Q: What is the target, and where does the binder sit on it?

The target sequence is: MYTARKKIQKDKGLEPSEFEDTVAQAFFDLENGNQELKSDVKDLYINAAFQMDVAGNRKAVVIHVPYRLRKNFRKIHVRLVRELEKKFSGKDVVIVATRRIVRPPKKGSAVVRPRTRTLTAVHDGLLEDVVYPAEIVGKRVRYRLDGSKIIKIFLDPMERNNTEYKLDTFTAVYRRLCGKDVVYEYPVAETA

The starting nanobody sequence is: QVQLVETGGGLVQPGGSLRLSCTASGFLFYIYAMNWVRQAPGKGLEWLSSIDWDGEEKTYADSVKGRFTISRDNAKNTLYLQMNSLQPDDTAVYFCARSPASTGRGGMNYWGQGTQVTVSS

Modelled complex:
């Protein structure tokens, strides 16, 4: 018997929140009611979802998906986000893949940490997910006088029309997930 | 709702000074470049100045360079234009405008309602 709960998997002993059930229901409805997305959504599910404030009256829905499904979500990202934003009217939808962080080994230890599990690698991967479908083509880090840092992210202009309206949301979500301030620029192509 | 509200316009004598303010709300002000643009009676829009998200880079049109100074206070969500040595040709409606990203090179996507500046005896 299929229910919306097949669209969300939590860690053992945890129950989905009321909001997470709402997001799972949205995926279930897309699978059963949207012919263009049905086959692509059939085997997809999420790990978690939450809502957050961005600026003023704007809100975002942040959806965590299993890392192994990351490519599958990316294939349908634009269509999926469009349909989800219709269901969550007035809110931006951001999809990120779940990752784990492994702490550095103790000094002198022979244990080698995978590069994909470092704090830096996880935070970089999360940023790539947050700004998708835009491609990150560069970054520049700057330290403020109080010792905090801000990151300037250069986005490929090819997806400007799909991402430009969400830059507030991208910054707010990345701050929420990773505690880092980012700003964005679409570089201008040089003429020959 | 993105809102930009200009204040500080008015009547001033030739050679006088004014300081315009633009108060922003409804978006993360500190990640965007900001611009000042004016429209004289019966004329098109004239870009005056841009300031990057953090205030490090400022650019000016030749017509105002040396007389106008752009600045911003990100803690107050406010953009400023200090206008000195005003002449009758500076009479216009002055708008603040937000760039779509952190630098002014990408154009302008949100505009205020404008504030009238009149320079006459």
């Amino acid at each position: 018997m299929y229910t919306a709960r097949k669209k969300i998997q939590k860690d053992k002993g945890l129950e989905p929140s009321e909001f997470e059930d709402t997001v799972a229901q949205a995926f279930f409805d897309l699978e059963n009611g949207n012919q263009e997305l049905k086959s692509d959504v059939k085997d997809l599910y999420i790990n978690a979802a939450f809502q957050m404030d961005v600026a003023g009256n704007r809100k975002a829905v942040v959806i965590h998906v299993p890392y192994r499904l990351r490519k599958n979500f990316r294939k349908i990202h634009v269509r999926l986000v469009r349909e989800l934003e219709k269901k969550f009217s007035g809110k931006d939808v951001v999809i990120v893949a779940t990752r784990r962080i492994v702490r550095p080994p103790k000094k002198g230890s022979a244990v080698v940490r995978p590069r994909t599990r470092t704090l830096t690698a996880v935070h970089d991967g999360l940023l790539e997910d947050v700004v998708y479908p835009a491609e990150i083509v560069g970054k520049r880090v700057r330290y403020r006088l109080d010792g905090s840092k801000i990151i300037k992210i250069f986005l490929d202009p090819m997806e400007r029309n799909n991402t430009e309206y969400k830059l507030d949301t991208f910054t707010a979500v990345y701050r929420r997930l990773c505690g880092k301030d980012v700003v964005y620029e679409y570089p201008v192509a040089e003429t020959a | 709702q993105v809102q930009l509200v200009e204040t500080g316009g008015g009547l001033v004598q030739p050679g006088g000074s004014l300081r315009l303010s633009c108060t922003a709300s409804g978006f993360l002000f500190y990640i965007y470049a900001m611009n000042w643009v004016r429209q004289a009676p019966g004329k098109g829009l004239e870009w005056l100045s841009s300031i990057d998200w953090d205030g490090e880079e400022k650019t000016y049109a030749d017509s105002v360079k040396g007389r106008f100074t752009i600045s911003r206070d990100n803690a107050k969500n406010t953009l400023y234009l200090q206008m000195n040595s005003l002449q009758p040709d500076d009479t216009a409606v002055y708008f603040c405008a937000r760039s779509p990203a952190s630098t002014g090179r990408g154009g302008m996507n949100y505009w205020g309602q404008g504030t009238q500046v009149t320079v006459s005896s």

A: The target is eS7, a protein of the small ribosomal subunit, from rye (Secale cereale). Its site combines a helical face carrying L167, D168 and T171 with strands carrying R142, I150 and D181 through E185, so nonpolar side chains lie among charged ones. All structures and outcomes here are computed predictions, not laboratory measurements. Numbering runs sequentially along each chain and follows no antibody scheme.

Q: What does W53R do in the binder's CDR2?

A: Predicted binding is greatly reduced. The tryptophan rests against target I150 and V183, whereas the arginine variant cannot be placed on the target with confidence. A flexible, charged side chain is probably a poor substitute for a broad aromatic ring on this nonpolar patch.

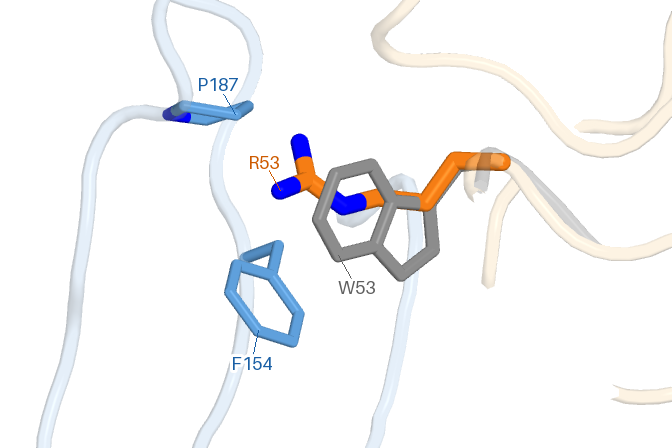
W53R near target F154 and P187, with the old binder laid onto the new pose, the old side chain gray, the new one orange and target residues blue. In every panel, a dashed line is a polar contact in that particular model; the text follows the consensus of the predictions, so the two can differ.

Q: What about T103S in CDR3?

A: Predicted affinity increases, and T103S enters the parent sequence, the best design so far, against which each new variant is compared. Threonine simply leans on target E185, while serine hydrogen bonds to it through both backbone and side chain. Removing the methyl group may let the hydroxyl and backbone align with the glutamate.

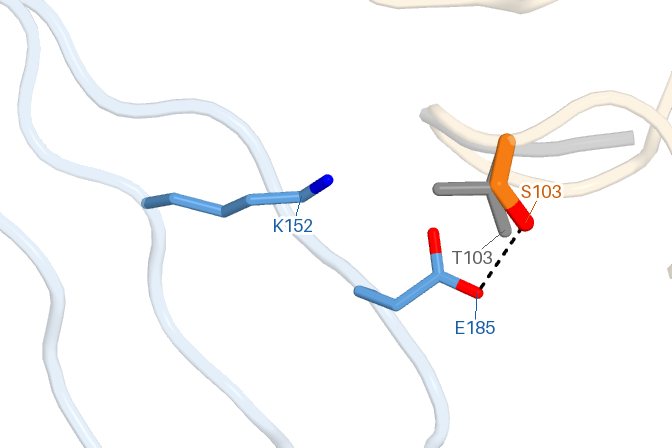
T103S with target K152 and E185.

Q: How does G106Y fare, farther along that loop?

A: It ranks lower. The glycine backbone hydrogen bonds to target R160, and tyrosine exchanges that bond for contact with target T191. Binder Y30 and Y32 each lose a hydrogen bond too, and binder P100 loses contact with target E164, suggesting that making room for the ring disturbs the wider interface.

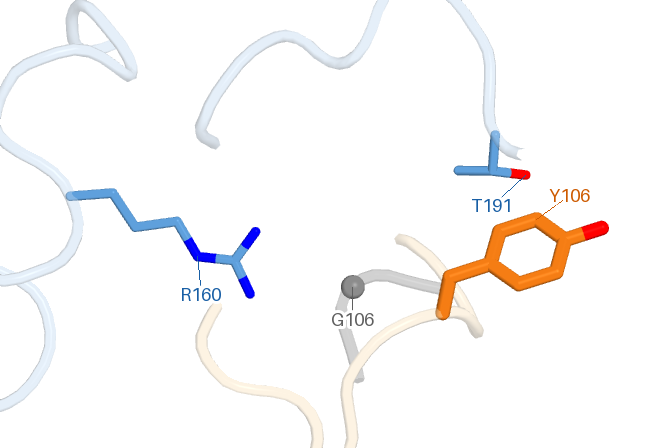
G106Y with target R160 and T191.

Q: And E56W in CDR2?

A: Predicted binding is essentially unchanged, so the parent sequence keeps E56. The glutamate forms a salt bridge with target R142, which tryptophan only grazes, and some hydrogen bonds elsewhere disappear. That bridge seems dispensable, perhaps because binder D54 also pairs with the same arginine.

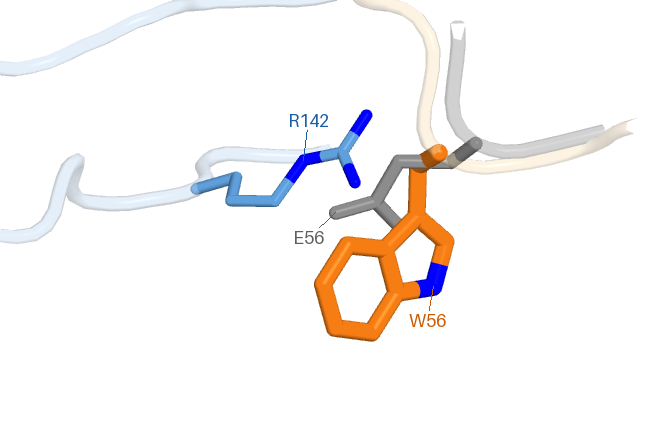
E56W with target R142.

Q: What happens with G26V in CDR1?

A: There is a large predicted loss. Glycine only brushes target A55, R58 and D168, yet with valine no reliable binding arrangement emerges. Such light contacts do not explain the result. The loop may need a backbone conformation that glycine adopts easily and a branched residue resists.

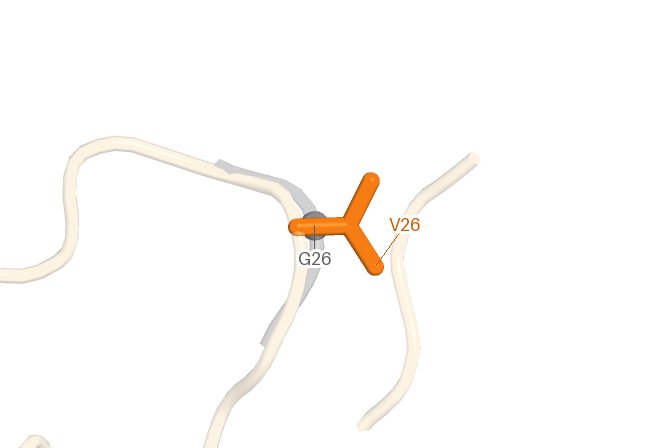
G26V with the old binder laid onto the new pose and no target residue close enough to draw.

Q: What does Y30F do in the same loop?

A: It brings a slight predicted gain and joins T103S in the parent sequence. The tyrosine hydroxyl hydrogen bonds to target D181; phenylalanine lacks that group and lightly touches target T171 and V183. The bond may be worth little once the cost of taking both partners out of water is paid.

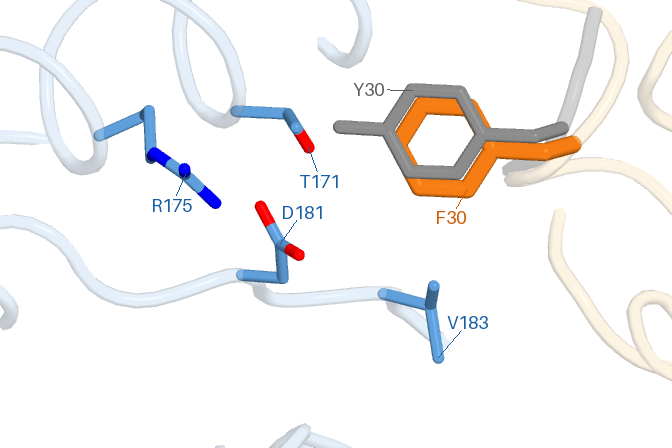
Y30F with target T171, R175, D181 and V183.

Q: How does P100R in CDR3 compare?

A: It ranks about level and is not kept. Proline lies against target E164, and arginine adds a salt bridge to that contact, but also comes near the positive charge of target R160. Attraction and repulsion may offset each other, and contacts elsewhere are both gained and lost.

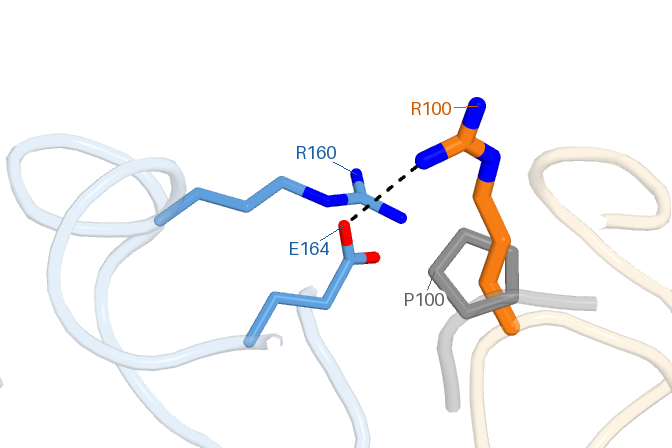
P100R with target R160 and E164.

Q: And P100W at that position?

A: Predicted binding is weaker. Tryptophan retains proline's contact with target E164 and extends to target R160, but binder Y32 and S103 lose their close fit with target L167 and E185, respectively. The rigid, bulky ring may gain its own contacts at its neighbors' expense.

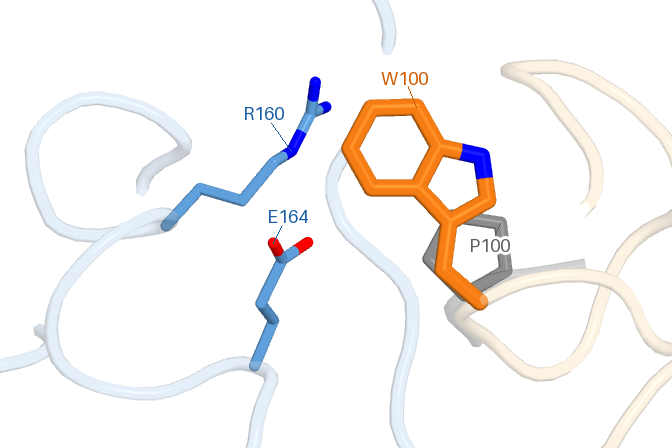
P100W with target R160 and E164.

Q: What comes of L28M in CDR1?

A: Predicted affinity stays about the same, and the parent sequence is left alone. Leucine sits against target A55, D168 and T171. Methionine keeps the latter two contacts, with its backbone hydrogen bonded to target D168, so a flexible nonpolar chain appears to do much the same job.

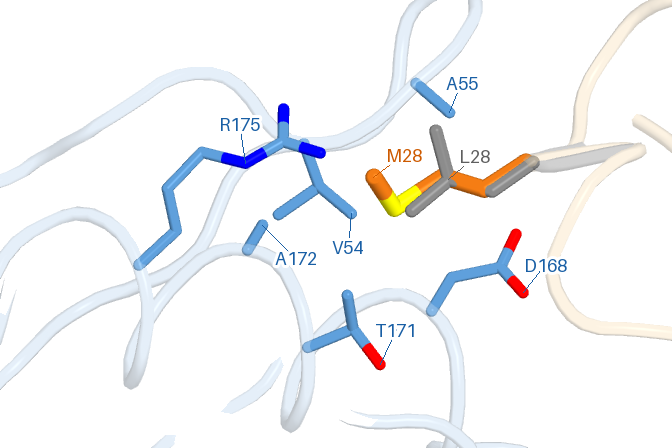
L28M with target V54, A55, D168, T171, A172 and R175.

Q: What about N109K in CDR3?

A: Predicted affinity decreases sharply. Asparagine scarcely reaches target E164, while lysine forms a salt bridge with it, and binder S103 loses its snug contact with target E185. These changes do not readily account for so large a drop, but they show that a new charge pair is no guarantee of a better design.

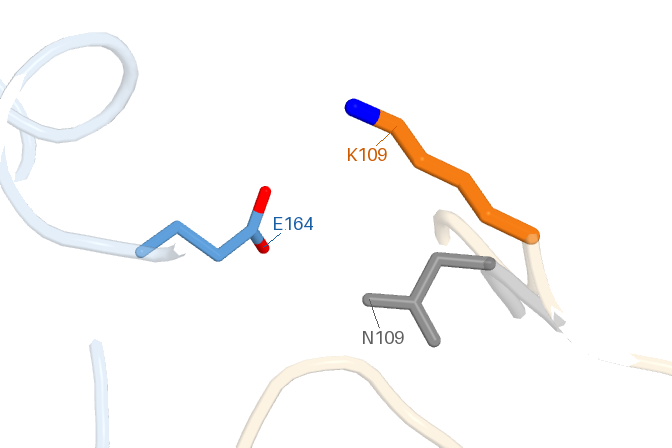
N109K with target E164.

Q: How does the S102H variant do?

A: Predicted binding is much weaker. In CDR3, serine nestles against target V183 and hydrogen bonds to the backbone of target Y184 through both its own backbone and its hydroxyl. With histidine, the binder's placement becomes uncertain. A ring probably cannot reproduce the small hydroxyl's fit so close to the strand.

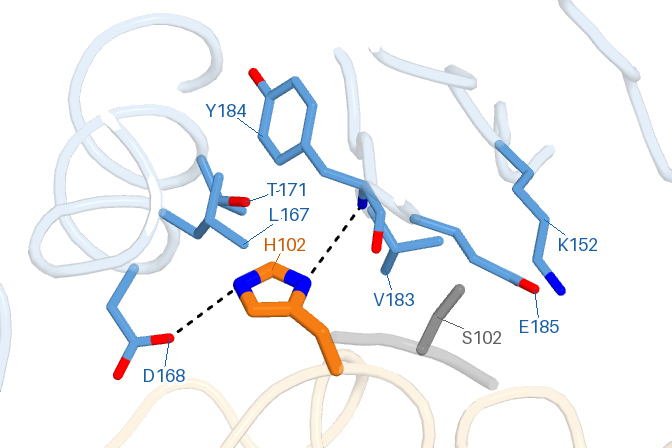
S102H with target residues including K152, V183, Y184 and E185.

Q: And A101G, next door?

A: It probably ranks lower, though with some doubt, and alanine stays. Alanine lightly touches target L167, Y184, E185 and Y186, while glycine reaches only the first two. Losing the methyl group may leave a gap or loosen the loop, despite new hydrogen bonds between binder R105 and target T191.

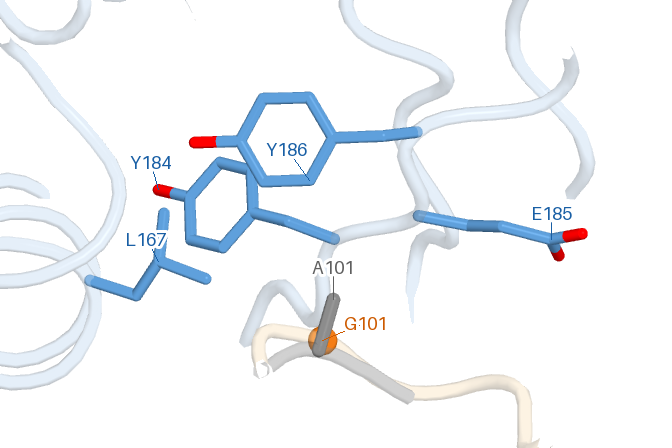
A101G with target L167, Y184, E185 and Y186.

Q: Back in CDR1, what does L28I do?

A: Predicted binding is improved, and the parent sequence now carries L28I/Y30F/T103S. Like leucine, isoleucine contacts target D168 and T171, and its backbone hydrogen bonds to that aspartate. The added contacts come from binder F30, which settles against target D181 and V183. Since methionine makes no difference here, branching near the backbone may be what helps position the loop.

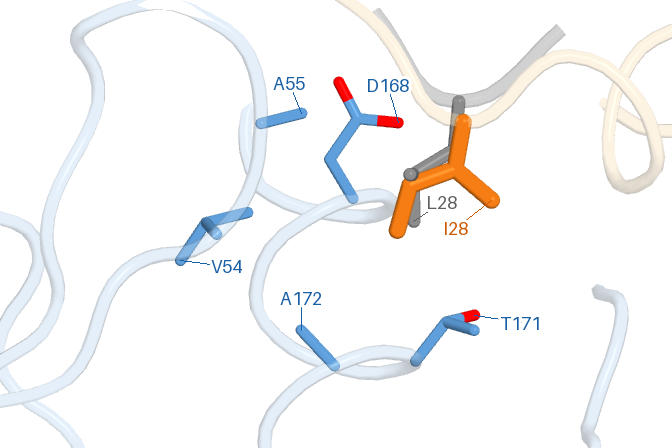
L28I with target V54, A55, D168, T171 and A172.

Q: What does P100R do in this parent sequence?

A: Again, predicted binding hardly changes, and proline is retained. Arginine adds its salt bridge with target E164, while binder F30 slips from target I150 and binder S103 fits less closely against target E185. With other contacts gained, the mutation seems to redistribute interactions without a net benefit.

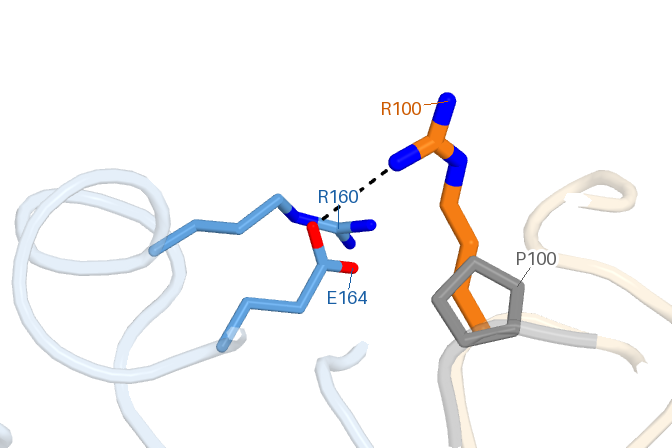
P100R with target R160 and E164.

Q: How about G104P in CDR3?

A: The result is a predicted loss. Neither residue makes lasting contact with the target, and the binder's CDR2 even gains contacts with target R142, so the contacts offer no explanation. Proline may restrict a turn that depends on glycine's freedom.

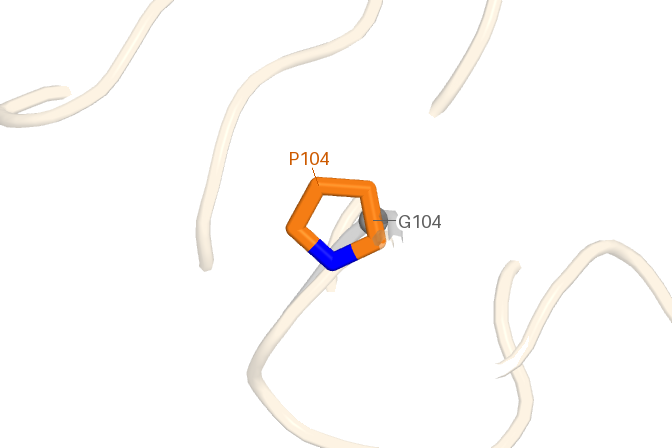
G104P, with no target residue close enough to draw.

Q: What is the effect of S102F?

A: The variant ranks far lower. Phenylalanine keeps the backbone pairing with target Y184 and touches more of the target, including K152 and F154, but gives up serine's side-chain hydrogen bond. Binder I28 also loses its backbone bond to target D168. Together with S102H, this suggests that small size and a hydroxyl matter more here than contact area.

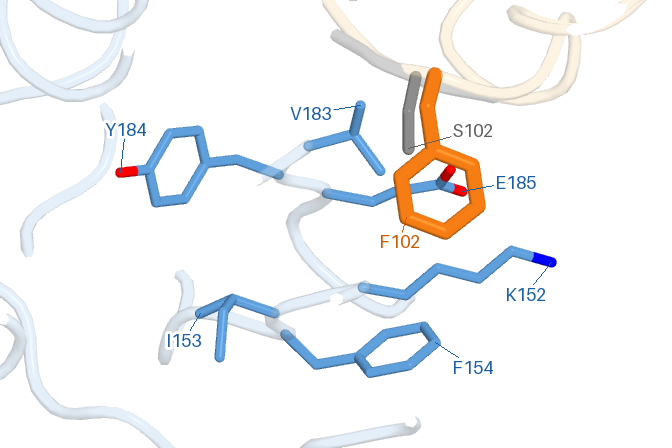
S102F with target K152, I153, F154, V183, Y184 and E185.

Q: And F27R in CDR1?

A: Predicted affinity falls steeply. Phenylalanine only skims target A55 and D168. Arginine forms a salt bridge with target D168 and a hydrogen bond to the backbone of target Y165, but approaches the like charge of target R58, while binder I28 and F30 lose contacts. Repulsion may contribute, as may the loss of a ring that supports the loop.

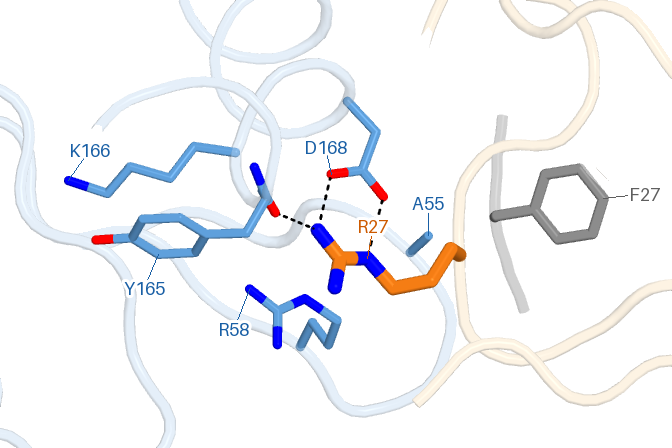
F27R with target A55, R58, Y165, K166 and D168.

Q: How does I28N fare?

A: Predicted binding is reduced. Asparagine preserves the backbone hydrogen bond to target D168 but lacks isoleucine's close fit against target D168 and T171, and binder F30 loses contact with target I150. Alongside leucine, methionine and isoleucine, this points to a preference for a nonpolar side chain.

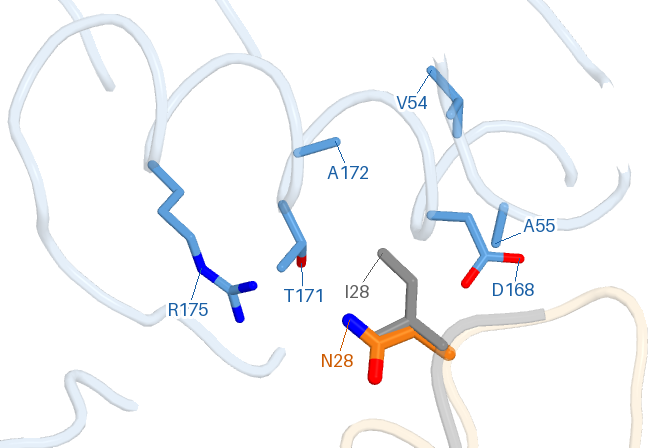
I28N with target V54, A55, D168, T171, A172 and R175.

Q: Which design ranks highest overall?

A: The L28I/Y30F/T103S variant does. Its predicted binding is far stronger than the starting design's, and its interface is modelled with moderate confidence.

Its sequence is: QVQLVETGGGLVQPGGSLRLSCTASGFIFFIYAMNWVRQAPGKGLEWLSSIDWDGEEKTYADSVKGRFTISRDNAKNTLYLQMNSLQPDDTAVYFCARSPASSGRGGMNYWGQGTQVTVSS

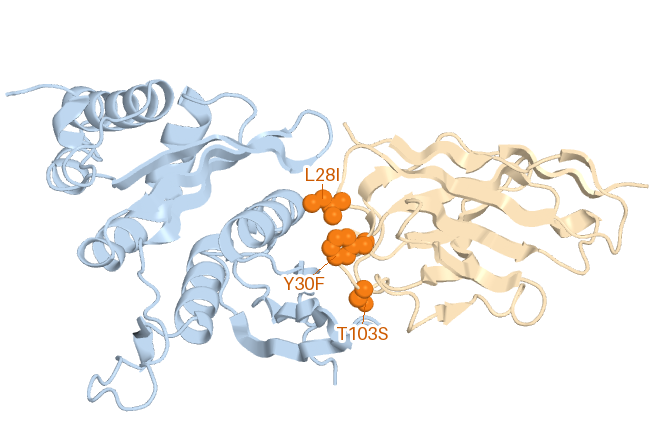
The whole final complex, with the target pale blue, the binder pale orange and the side chains changed by L28I/Y30F/T103S as orange spheres.

Q: What does this target want from a binder?

A: The predictions favor nonpolar cover over target I150, L167, T171 and V183, supplied by binder I28, F30, I31 and W53. Isoleucine is the best of the residues tried at binder position 28, phenylalanine has a slight edge at 30, and tryptophan far outranks arginine at 53. Around this patch, binder Y32 and the I28 backbone hydrogen bond to target D168, and binder D54 pairs with target R142, although no variant tests binder positions 31, 32 or 54.

Along the target stretch from V183 to Y186, the predictions favor small CDR3 residues: serine at 102 and 103 for close hydrogen bonding, and probably alanine at 101. They also favor keeping binder G26, F27, G104, G106 and N109, even where direct contact is sparse. They disfavor aromatic bulk at binder positions 100, 102 and 106, a polar residue at 28, and positive charge at 27, 53 or 109. New salt bridges to target E164 or D168 bring no predicted gain in these variants, whereas subtle changes in side-chain shape do.